The starting design was a 74-residue minibinder with four helices and a trailing loop, set against a 14-3-3 protein from Parabasalia.

Starting design: MENMSFESLFKFQLDFAENPEKYFNMGKEDKKKISKLFRKFFDKLEKRGYTDKDLVDLFAQMVLEEGGYDPSDF

Target: MFSDFLAKAEIIDVRKFAFDLCDANLFEYARNCLMRLCENDNELTIEDVNAISRICKGKMDEYRKAWKSIYLTEQKERGKGRDDRSTPLLDYRKSIESNISNFSKEIIDMIQKSLINRTTDTSIRGLLYRMIGDYWRYLAEIQRGYERRESTSKANAAYQEAEDLIVACCGPAAAIRLSLMLNMAIFRFEIYSEPDEALKIAQKAYNEGIASVDSLHDEQYMDSILLLQMLHRTIVSWQQNK

In silico complex, binder last:
Amino acid sequence: MFSDFLAKAEIIDVRKFAFDLCDANLFEYARNCLMRLCENDNELTIEDVNAISRICKGKMDEYRKAWKSIYLTEQKERGKGRDDRSTPLLDYRKSIESNISNFSKEIIDMIQKSLINRTTDTSIRGLLYRMIGDYWRYLAEIQRGYERRESTSKANAAYQEAEDLIVACCGPAAAIRLSLMLNMAIFRFEIYSEPDEALKIAQKAYNEGIASVDSLHDEQYMDSILLLQMLHRTIVSWQQNK
Amino acid sequence: MENMSFESLFKFQLDFAENPEKYFNMGKEDKKKISKLFRKFFDKLEKRGYTDKDLVDLFAQMVLEEGGYDPSDF
């Protein structure tokens, strides 16, 4: 086990190693880097949060992709009346839902109990609250009824806190702000089923961002341009009303 | 040289659509290099009357026409 290496490595090397593991799709090994990144007593940096976010999203994306694929296959087999095939798929989908639920709660707890207290930087705190919103949203995606309403309410509160923090310290072309607005729009569209409100959020973020993106420094410009393209794709996709 | 051809930029955009985290998690120096290529390409087309908005919209629409974009992935 490489835990001895992680215990001795400098935090900057742990971050780089985590990205390398994620690029290789070795998310369980990358997850081991979370302990080092979360146990560090040093003030939390944006680079720390980016590494933690990448690791967590990589693992969550594996679960969510599997969930979507199995759900679609299950519905297709059920539509054909093949209960002998759809029932095992339902069982596997429920297993994936358990993984999503446990992992989401673990990440939210980690952020609230370990990371929030390690920074006073407004933009870092804003990013942490966006992450809390995201993981409540992922939980809501697989829930129904009362549990879904509770997770939705918590996601909304976290996104509002993130917005308050990020708008106070970041211009409309900043990648952290564009990314937040994109996720809030998706939340409104997918979880609240409010497509007109989702479009307003995305369109406003796009219009304000594109107006000032050219003034960004080169190390910031690529991310903002790519996020603006994602916002535009999202807007057009939703306007096609299918 | 004008040297991000439409073909190479289109391939870049498709790879980004399939692998967004690859690009967002690049090191700072790699992001600077790509940003400079984007600015050089956009500046060249700005002389022909295109805006950054026109170009962002065009490349987003090109990716949509190839399919595969799903906002729920985020």
């Amino acid at each position: 086990m490489f835990s001895d290496f992680l215990a001795k490595a400098e935090i900057i090397d742990v971050r780089k190693f985590a990205f390398d593991l994620c690029d290789a799709n070795l998310f369980e090994y990358a997850r081991n880097c979370l302990m080092r990144l979360c146990e560090n007593d040093n003030e939390l940096t944006i680079e720390d949060v980016n590494a933690i976010s990448r690791i967590c999203k990589g693992k969550m994306d594996e679960y969510r992709k599997a969930w979507k694929s199995i759900y679609l296959t299950e519905q297709k087999e059920r539509g054909k009346g093949r209960d002998d095939r759809s029932t095992p798929l339902l069982d596997y989908r429920k297993s994936i839902e358990s993984n999503i639920s446990n992992f989401s709660k673990e990440i939210i707890d980690m952020i609230q109990k370990s990371l929030i207290n390690r920074t006073t930087d407004t933009s870092i705190r804003g990013l942490l609250y966006r992450m809390i919103g995201d993981y409540w949203r992922y939980l809501a995606e697989i829930q129904r009824g009362y549990e879904r309403r509770e997770s939705t309410s918590k996601a909304n509160a976290a996104y509002q806190e993130a917005e308050d923090l990020i708008v106070a310290c970041c211009g409309p072309a900043a990648a952290i702000r564009l990314s937040l607005m994109l996720n809030m729009a998706i939340f409104r569209f997918e979880i609240y089923s409010e497509p007109d409100e989702a479009l307003k959020i995305a369109q406003k973020a796009y219009n304000e961002g594109i107006a000032s993106v050219d003034s960004l420094h080169d190390e910031q410009y690529m991310d903002s341009i790519l996020l603006l393209q994602m916002l535009h794709r999202t807007i057009v996709s939703w306007q096609q009303n299918k | 040289m004008e040297n991000m051809s439409f073909e190479s930029l289109f391939k870049f955009q498709l790879d980004f659509a399939e692998n967004p985290e690859k690009y967002f998690n690049m090191g700072k120096e790699d992001k600077k290099k790509i940003s400079k290529l984007f600015r050089k390409f956009f500046d060249k087309l700005e002389k022909r009357g295109y805006t950054d908005k026109d170009l962002v919209d065009l490349f987003a629409q090109m990716v949509l026409e190839e399919g595969g974009y799903d906002p729920s992935d985020f």

All structures and effects on binding described here came from computational prediction, not laboratory measurement.

The binder lay mainly along the target's helical stretch from Y206 to V236. Binder F16, F24 and F38 covered a hydrophobic surface around target M222, I225, L226 and M230, while binder K31 and R39 formed salt bridges with nearby aspartates. Helix 4 ran past target Y206, I210, H232 and R233, and the tail reached target R64, R137 and Y138. Each step swapped binder residues in the running best, initially this design. Residues numbered above 74 always belong to the target, and lower numbers belong to the binder unless stated otherwise.

Step 1, A17→Y + K31→V, greatly weakened predicted affinity for the target. A17 on helix 1 had only grazed R233, while K31 on helix 3 had rested against M222 and formed a salt bridge with D223. The variant could not be placed reliably, so its contacts were unknown. Valine cannot make that bridge, and tyrosine may have been too bulky, but neither swap could be blamed alone.

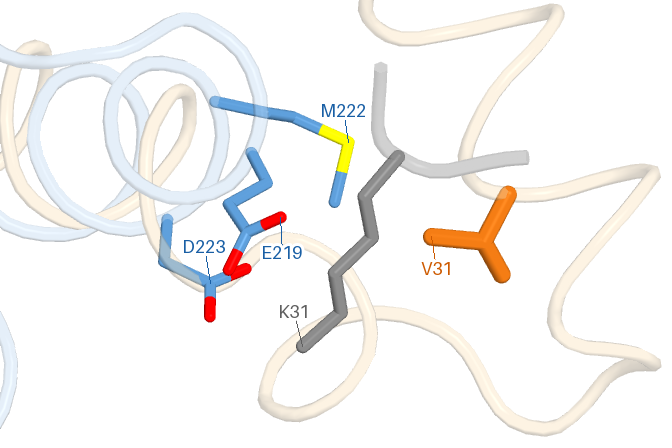
Close-up of K31→V laid onto the earlier pose, with the old side chain gray, the new one orange, and target E219, M222 and D223 blue. Throughout, dashed lines are the polar contacts of just the one model drawn; the discussion ignores those that don't recur across predictions.

In step 2, the K31→R variant lost affinity in the prediction. Arginine kept the positive charge, yet it made no salt bridge with D223 and merely brushed M222. Charge alone was apparently insufficient, and lysine's shape may have fitted this site better. The starting design remained the running best.

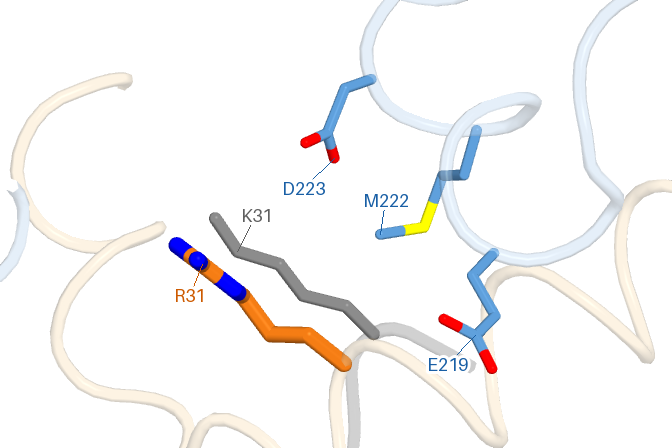
K31→R beside target E219, M222 and D223.

In step 3, the F74→I variant's affinity was estimated to be higher than that of the running best. The terminal phenylalanine had lain against I186 and M230, with its backbone hydrogen-bonded to R137 and Y138. Isoleucine settled against L182 and I186, and its backbone bonded to target R64 and Y138. The smaller, branched side chain may have suited this aliphatic patch better. I74 was carried forward.

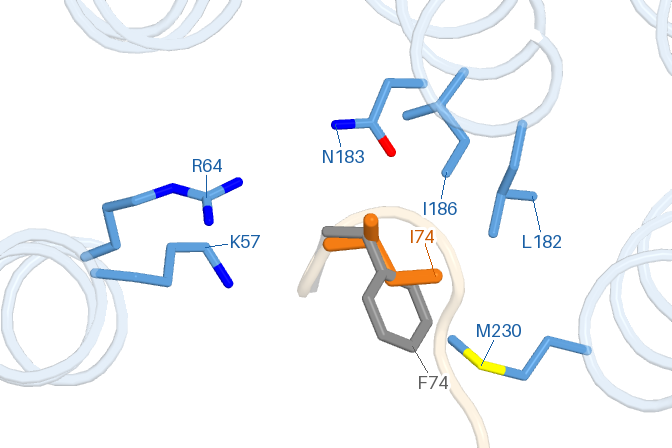
F74→I among target L182, N183, I186 and M230.

In step 4, the computed affinity of the F42→W + Y69→F variant came out ahead. On helix 3, tryptophan met Y221 and I225 as phenylalanine had, but offered a broader ring. In the tail, F69 gave up tyrosine's hydrogen bonds to T234 and the M230 backbone, and lay against R233, T234 and S237. Better nonpolar packing at either site could have been responsible. Both swaps joined the running best.

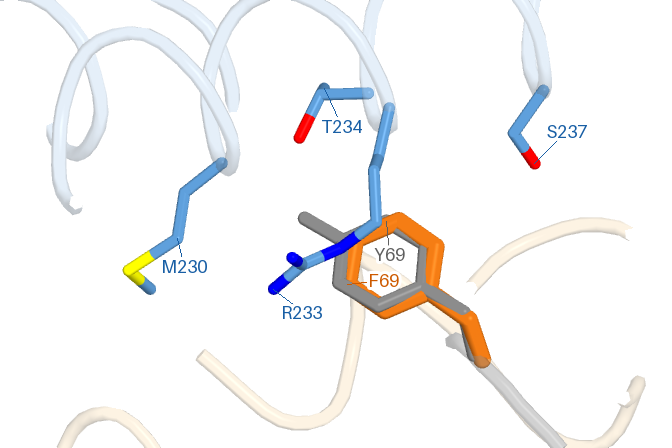
Y69→F beside target M230, R233, T234 and S237.

In step 5, A60→K was predicted to render the binder far less potent at binding. The alanine on helix 4 had sat against Q229 and H232, and no dependable pose emerged with lysine. A methyl group lets helices approach closely, so the long, charged replacement probably lacked room. It was dropped.

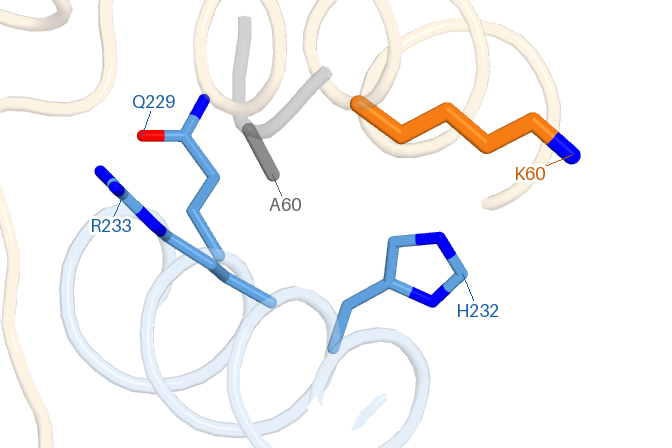
A60→K near target Q229, H232 and R233.

Step 6 was Y23→M + F69→M, and modelled binding deteriorated sharply. On helix 2, M23 retained tyrosine's contacts with M222 and L226 but lost D223. M69 left the ring's position against R233, T234 and S237, touching M230 and bonding to R233 through its own backbone. Flexible methionine may have been a poor substitute for a flat ring at either site. Neither swap was kept.

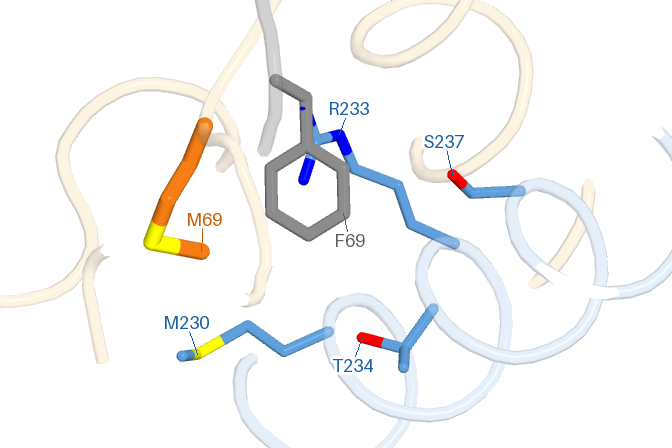
F69→M beside target M230, R233, T234 and S237.

Step 7, K53→R, left predicted affinity about as it was. Lysine on helix 4 had leaned on Y206 and I210. Arginine kept only I210, while V56 picked up Y206. Both residues have a hydrocarbon stem that can cover a nonpolar surface, which may explain the tolerance. The running best retained K53.

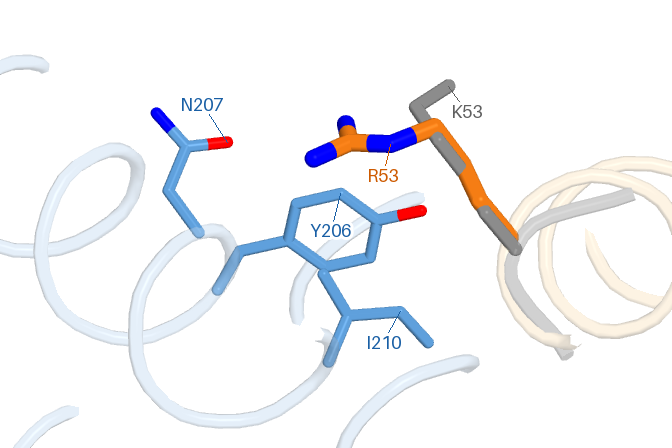
K53→R near target Y206, N207 and I210.

In step 8, the N25→W variant lost a great deal of predicted affinity. Asparagine on helix 2 had touched target R54, whereas the variant had no trustworthy placement. The large indole may have crowded a spot suited to a small polar residue, though no contacts were available to confirm this. N25 stayed.

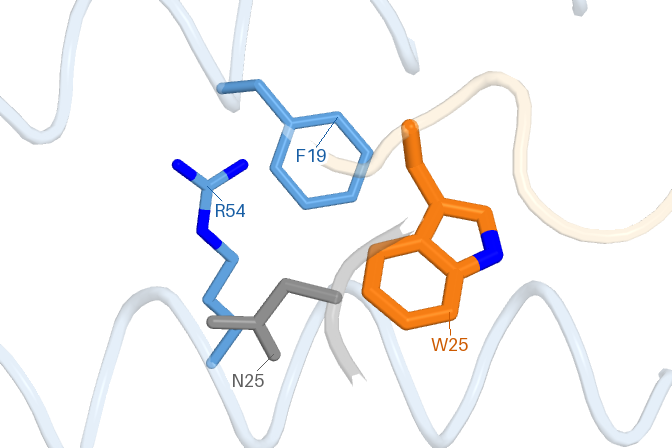
N25→W laid onto the earlier pose, with target F19 and R54.

In step 9, the A17→M + K31→E variant's affinity was estimated to be far lower than that of the running best. The binder adopted a different pose. The backbone hydrogen bond from position 17 to R233 gave way to a faint contact with Q229, and E31 found no stable partner where lysine had paired with D223. Repulsion between acids was a plausible cause, but the methionine could also have contributed. Both were discarded.

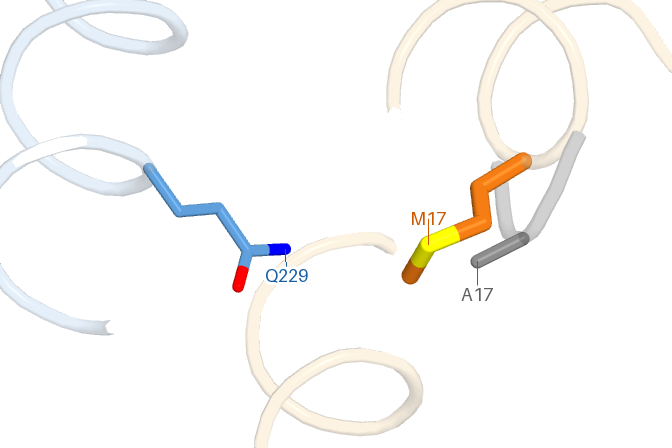
A17→M near target Q229, with the old binder laid onto the new pose.

In step 10, the computed affinity of the L64→E variant came out far behind. Leucine on helix 4 had nestled against R233 and V236, while glutamate only skimmed V236 and Q240. No salt bridge formed with R233, suggesting that the arginine served here as a packing surface. L64 was retained.

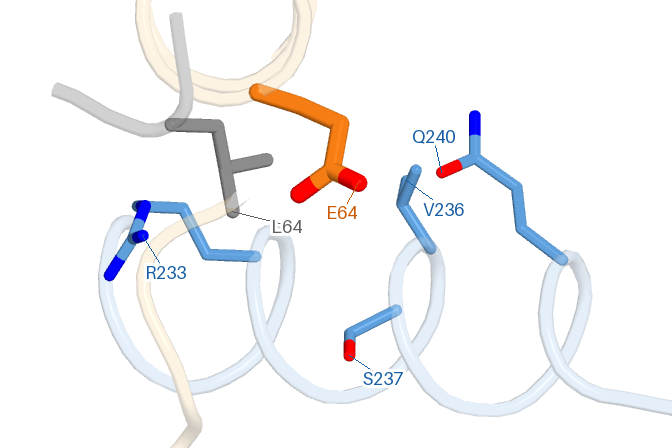
L64→E among target R233, V236, S237 and Q240.

In step 11, Q61→S was predicted to make the binder much less potent at binding. Both the old and new residues on helix 4 made only glancing contact with H232, so the local contacts did not explain the result. Farther away, Y23 lost its packing against D223 and L226, although other contacts appeared. The swap was set aside.

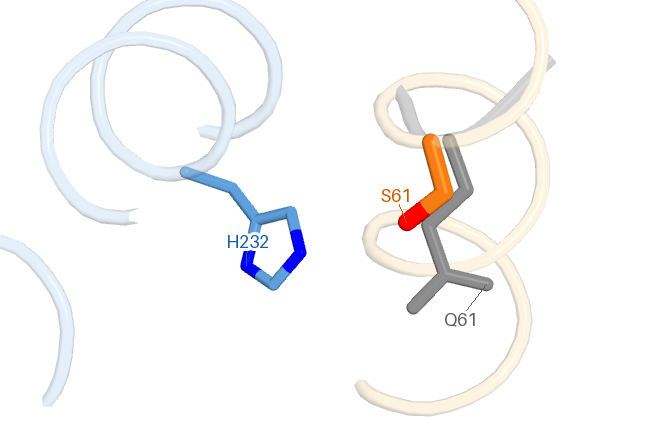
Q61→S beside target H232.

Step 12 was F16→Y, and modelled binding deteriorated. The ring on helix 1 still covered M222 and L226, and it gained hydrogen bonds to the backbone of M222 and D223. Meanwhile Y23 lost its packing on those same target residues. The added hydroxyl may have displaced a useful neighbour, so that the new bonds brought no net benefit. F16 stayed.

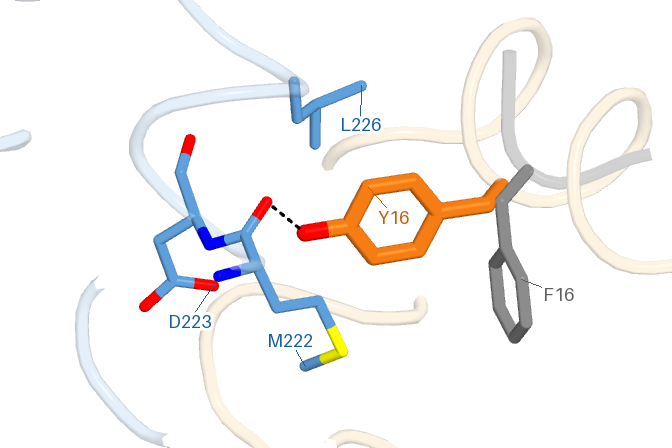
F16→Y beside target M222, D223 and L226.

Step 13, F24→L, left predicted affinity roughly unchanged. Leucine on helix 2 held on to D223, L226 and L227, but did not reach M230 as phenylalanine had. Although surrounding contacts shifted, a sizeable hydrophobic side chain seemed sufficient here without a ring. The running best kept F24.

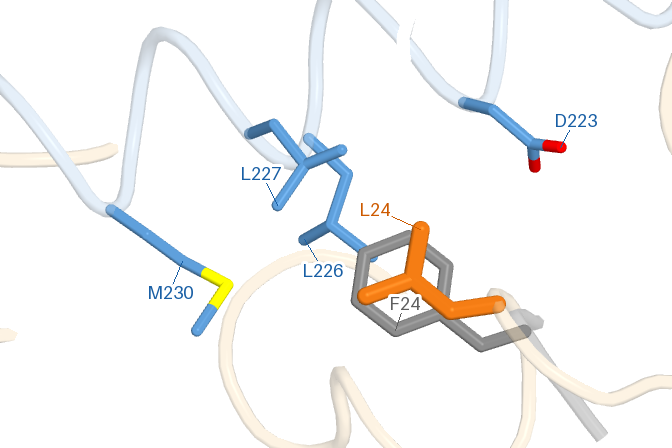
F24→L among target D223, L226, L227 and M230.

In step 14, the D57→S variant suffered a large loss of predicted affinity. Aspartate on helix 4 had hydrogen-bonded to Y206 and H232, and with serine the binder's position became uncertain. Serine is shorter and uncharged, and probably could not span those partners as a carboxylate did. D57 was retained.

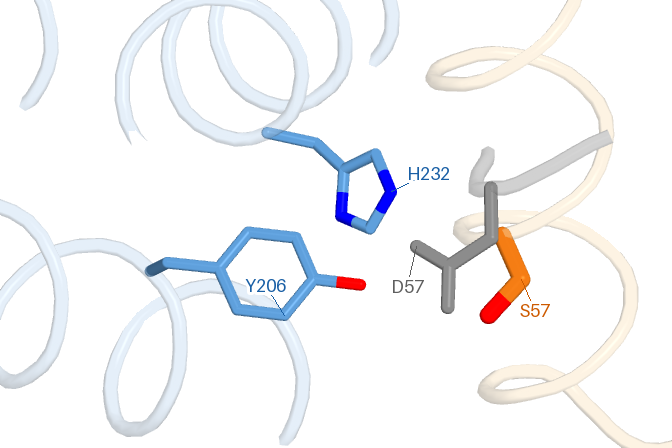
D57→S laid onto the earlier pose, with target Y206 and H232.

In step 15, the D52→V variant's affinity was estimated to be higher than that of the running best. Aspartate on helix 4 had touched V213 and hydrogen-bonded to Y221, but it also sat close to the negative charge of D214. Valine gave up the bond and kept V213, while K36 gained a salt bridge with E219. Relief of repulsion likely outweighed the lost hydrogen bond. V52 was carried forward.

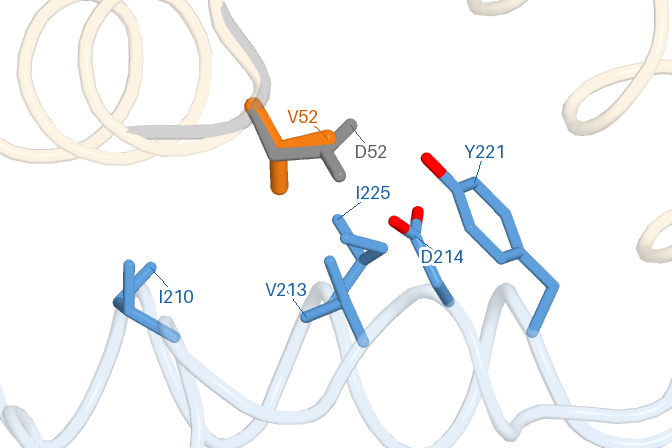
D52→V among target I210, V213, D214 and Y221.

In step 16, the computed affinity of the Y23→H variant came out behind. Tyrosine had lain across M222, D223 and L226 and hydrogen-bonded to D223, whereas histidine made no lasting contact with the target. The shorter, more polar ring apparently could not do either job. Y23 stayed.

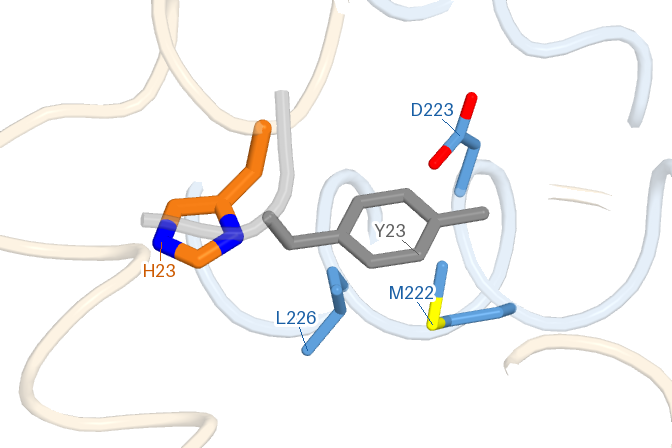
Y23→H near target M222, D223 and L226.

In step 17, S35→G was predicted to render the binder less potent at binding. Serine on helix 3 had hydrogen-bonded to the backbone of D218, E219, Y221 and M222, while glycine scarcely reached D218 and M222. The missing hydroxyl was the likely cause, perhaps along with glycine's tendency to loosen helices. The swap was dropped.

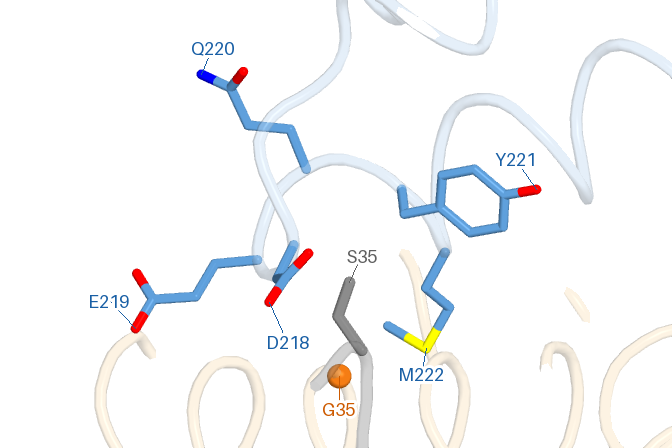
S35→G beside target D218, E219, Y221 and M222.

Step 18 was S72→L, and modelled binding persisted essentially unchanged. Serine in the tail had lightly touched L182, I186 and M230, and leucine added only a brush with R233. The larger side chain seemed to find no snug fit, and I74 lost its packing on L182. S72 was retained.

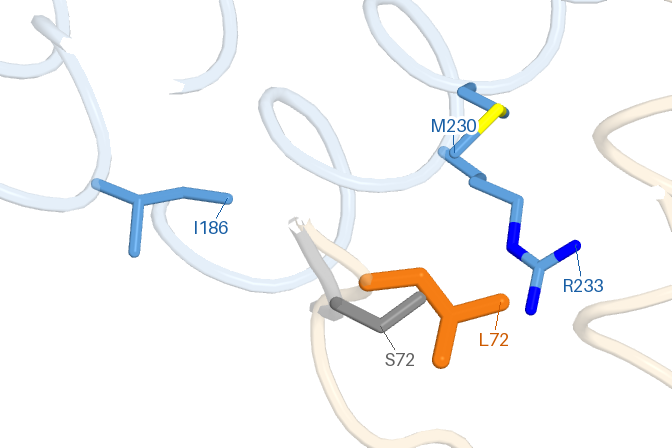
S72→L near target I186, M230 and R233.

The best design overall carried F42→W + D52→V + Y69→F + F74→I. It was predicted to bind far better than the start, and its interface was modelled with confidence.

Final design: MENMSFESLFKFQLDFAENPEKYFNMGKEDKKKISKLFRKFWDKLEKRGYTVKDLVDLFAQMVLEEGGFDPSDI

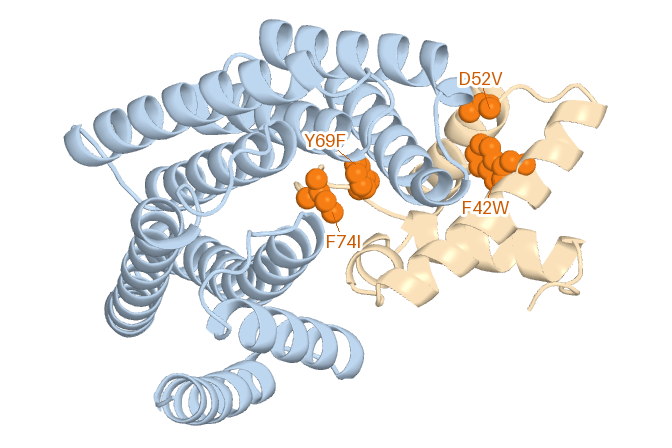
The whole final complex, with the target pale blue, the binder pale orange, and side chains that differ from the start as orange spheres.

Taken together, the predictions favored hydrophobic cover over target Y221, M222, I225, L226 and L227, supplied by binder F16, Y23, F24, F38 and W42. Position 16 preferred phenylalanine to tyrosine, position 23 did best with a tyrosine reaching D223, and position 24 accepted leucine. Along helix 4, they favored nonpolar V52, either lysine or arginine at 53, small A60 and hydrophobic L64, as well as Q61 for reasons that remained unclear. In the tail, they preferred branched I74 near L182. W42 and F69 were favored as a pair, with their separate contributions unknown.

The favored polar residues each had specific partners: K31 paired with D223, S35 bonded to the backbone around D218 to M222, and D57 linked Y206 and H232. The predictions argued against replacing these, even with arginine at 31. They also disfavored an acid at 52 beside target D214, a long charged residue at 60, an acid at 64, and a bulky ring at 25.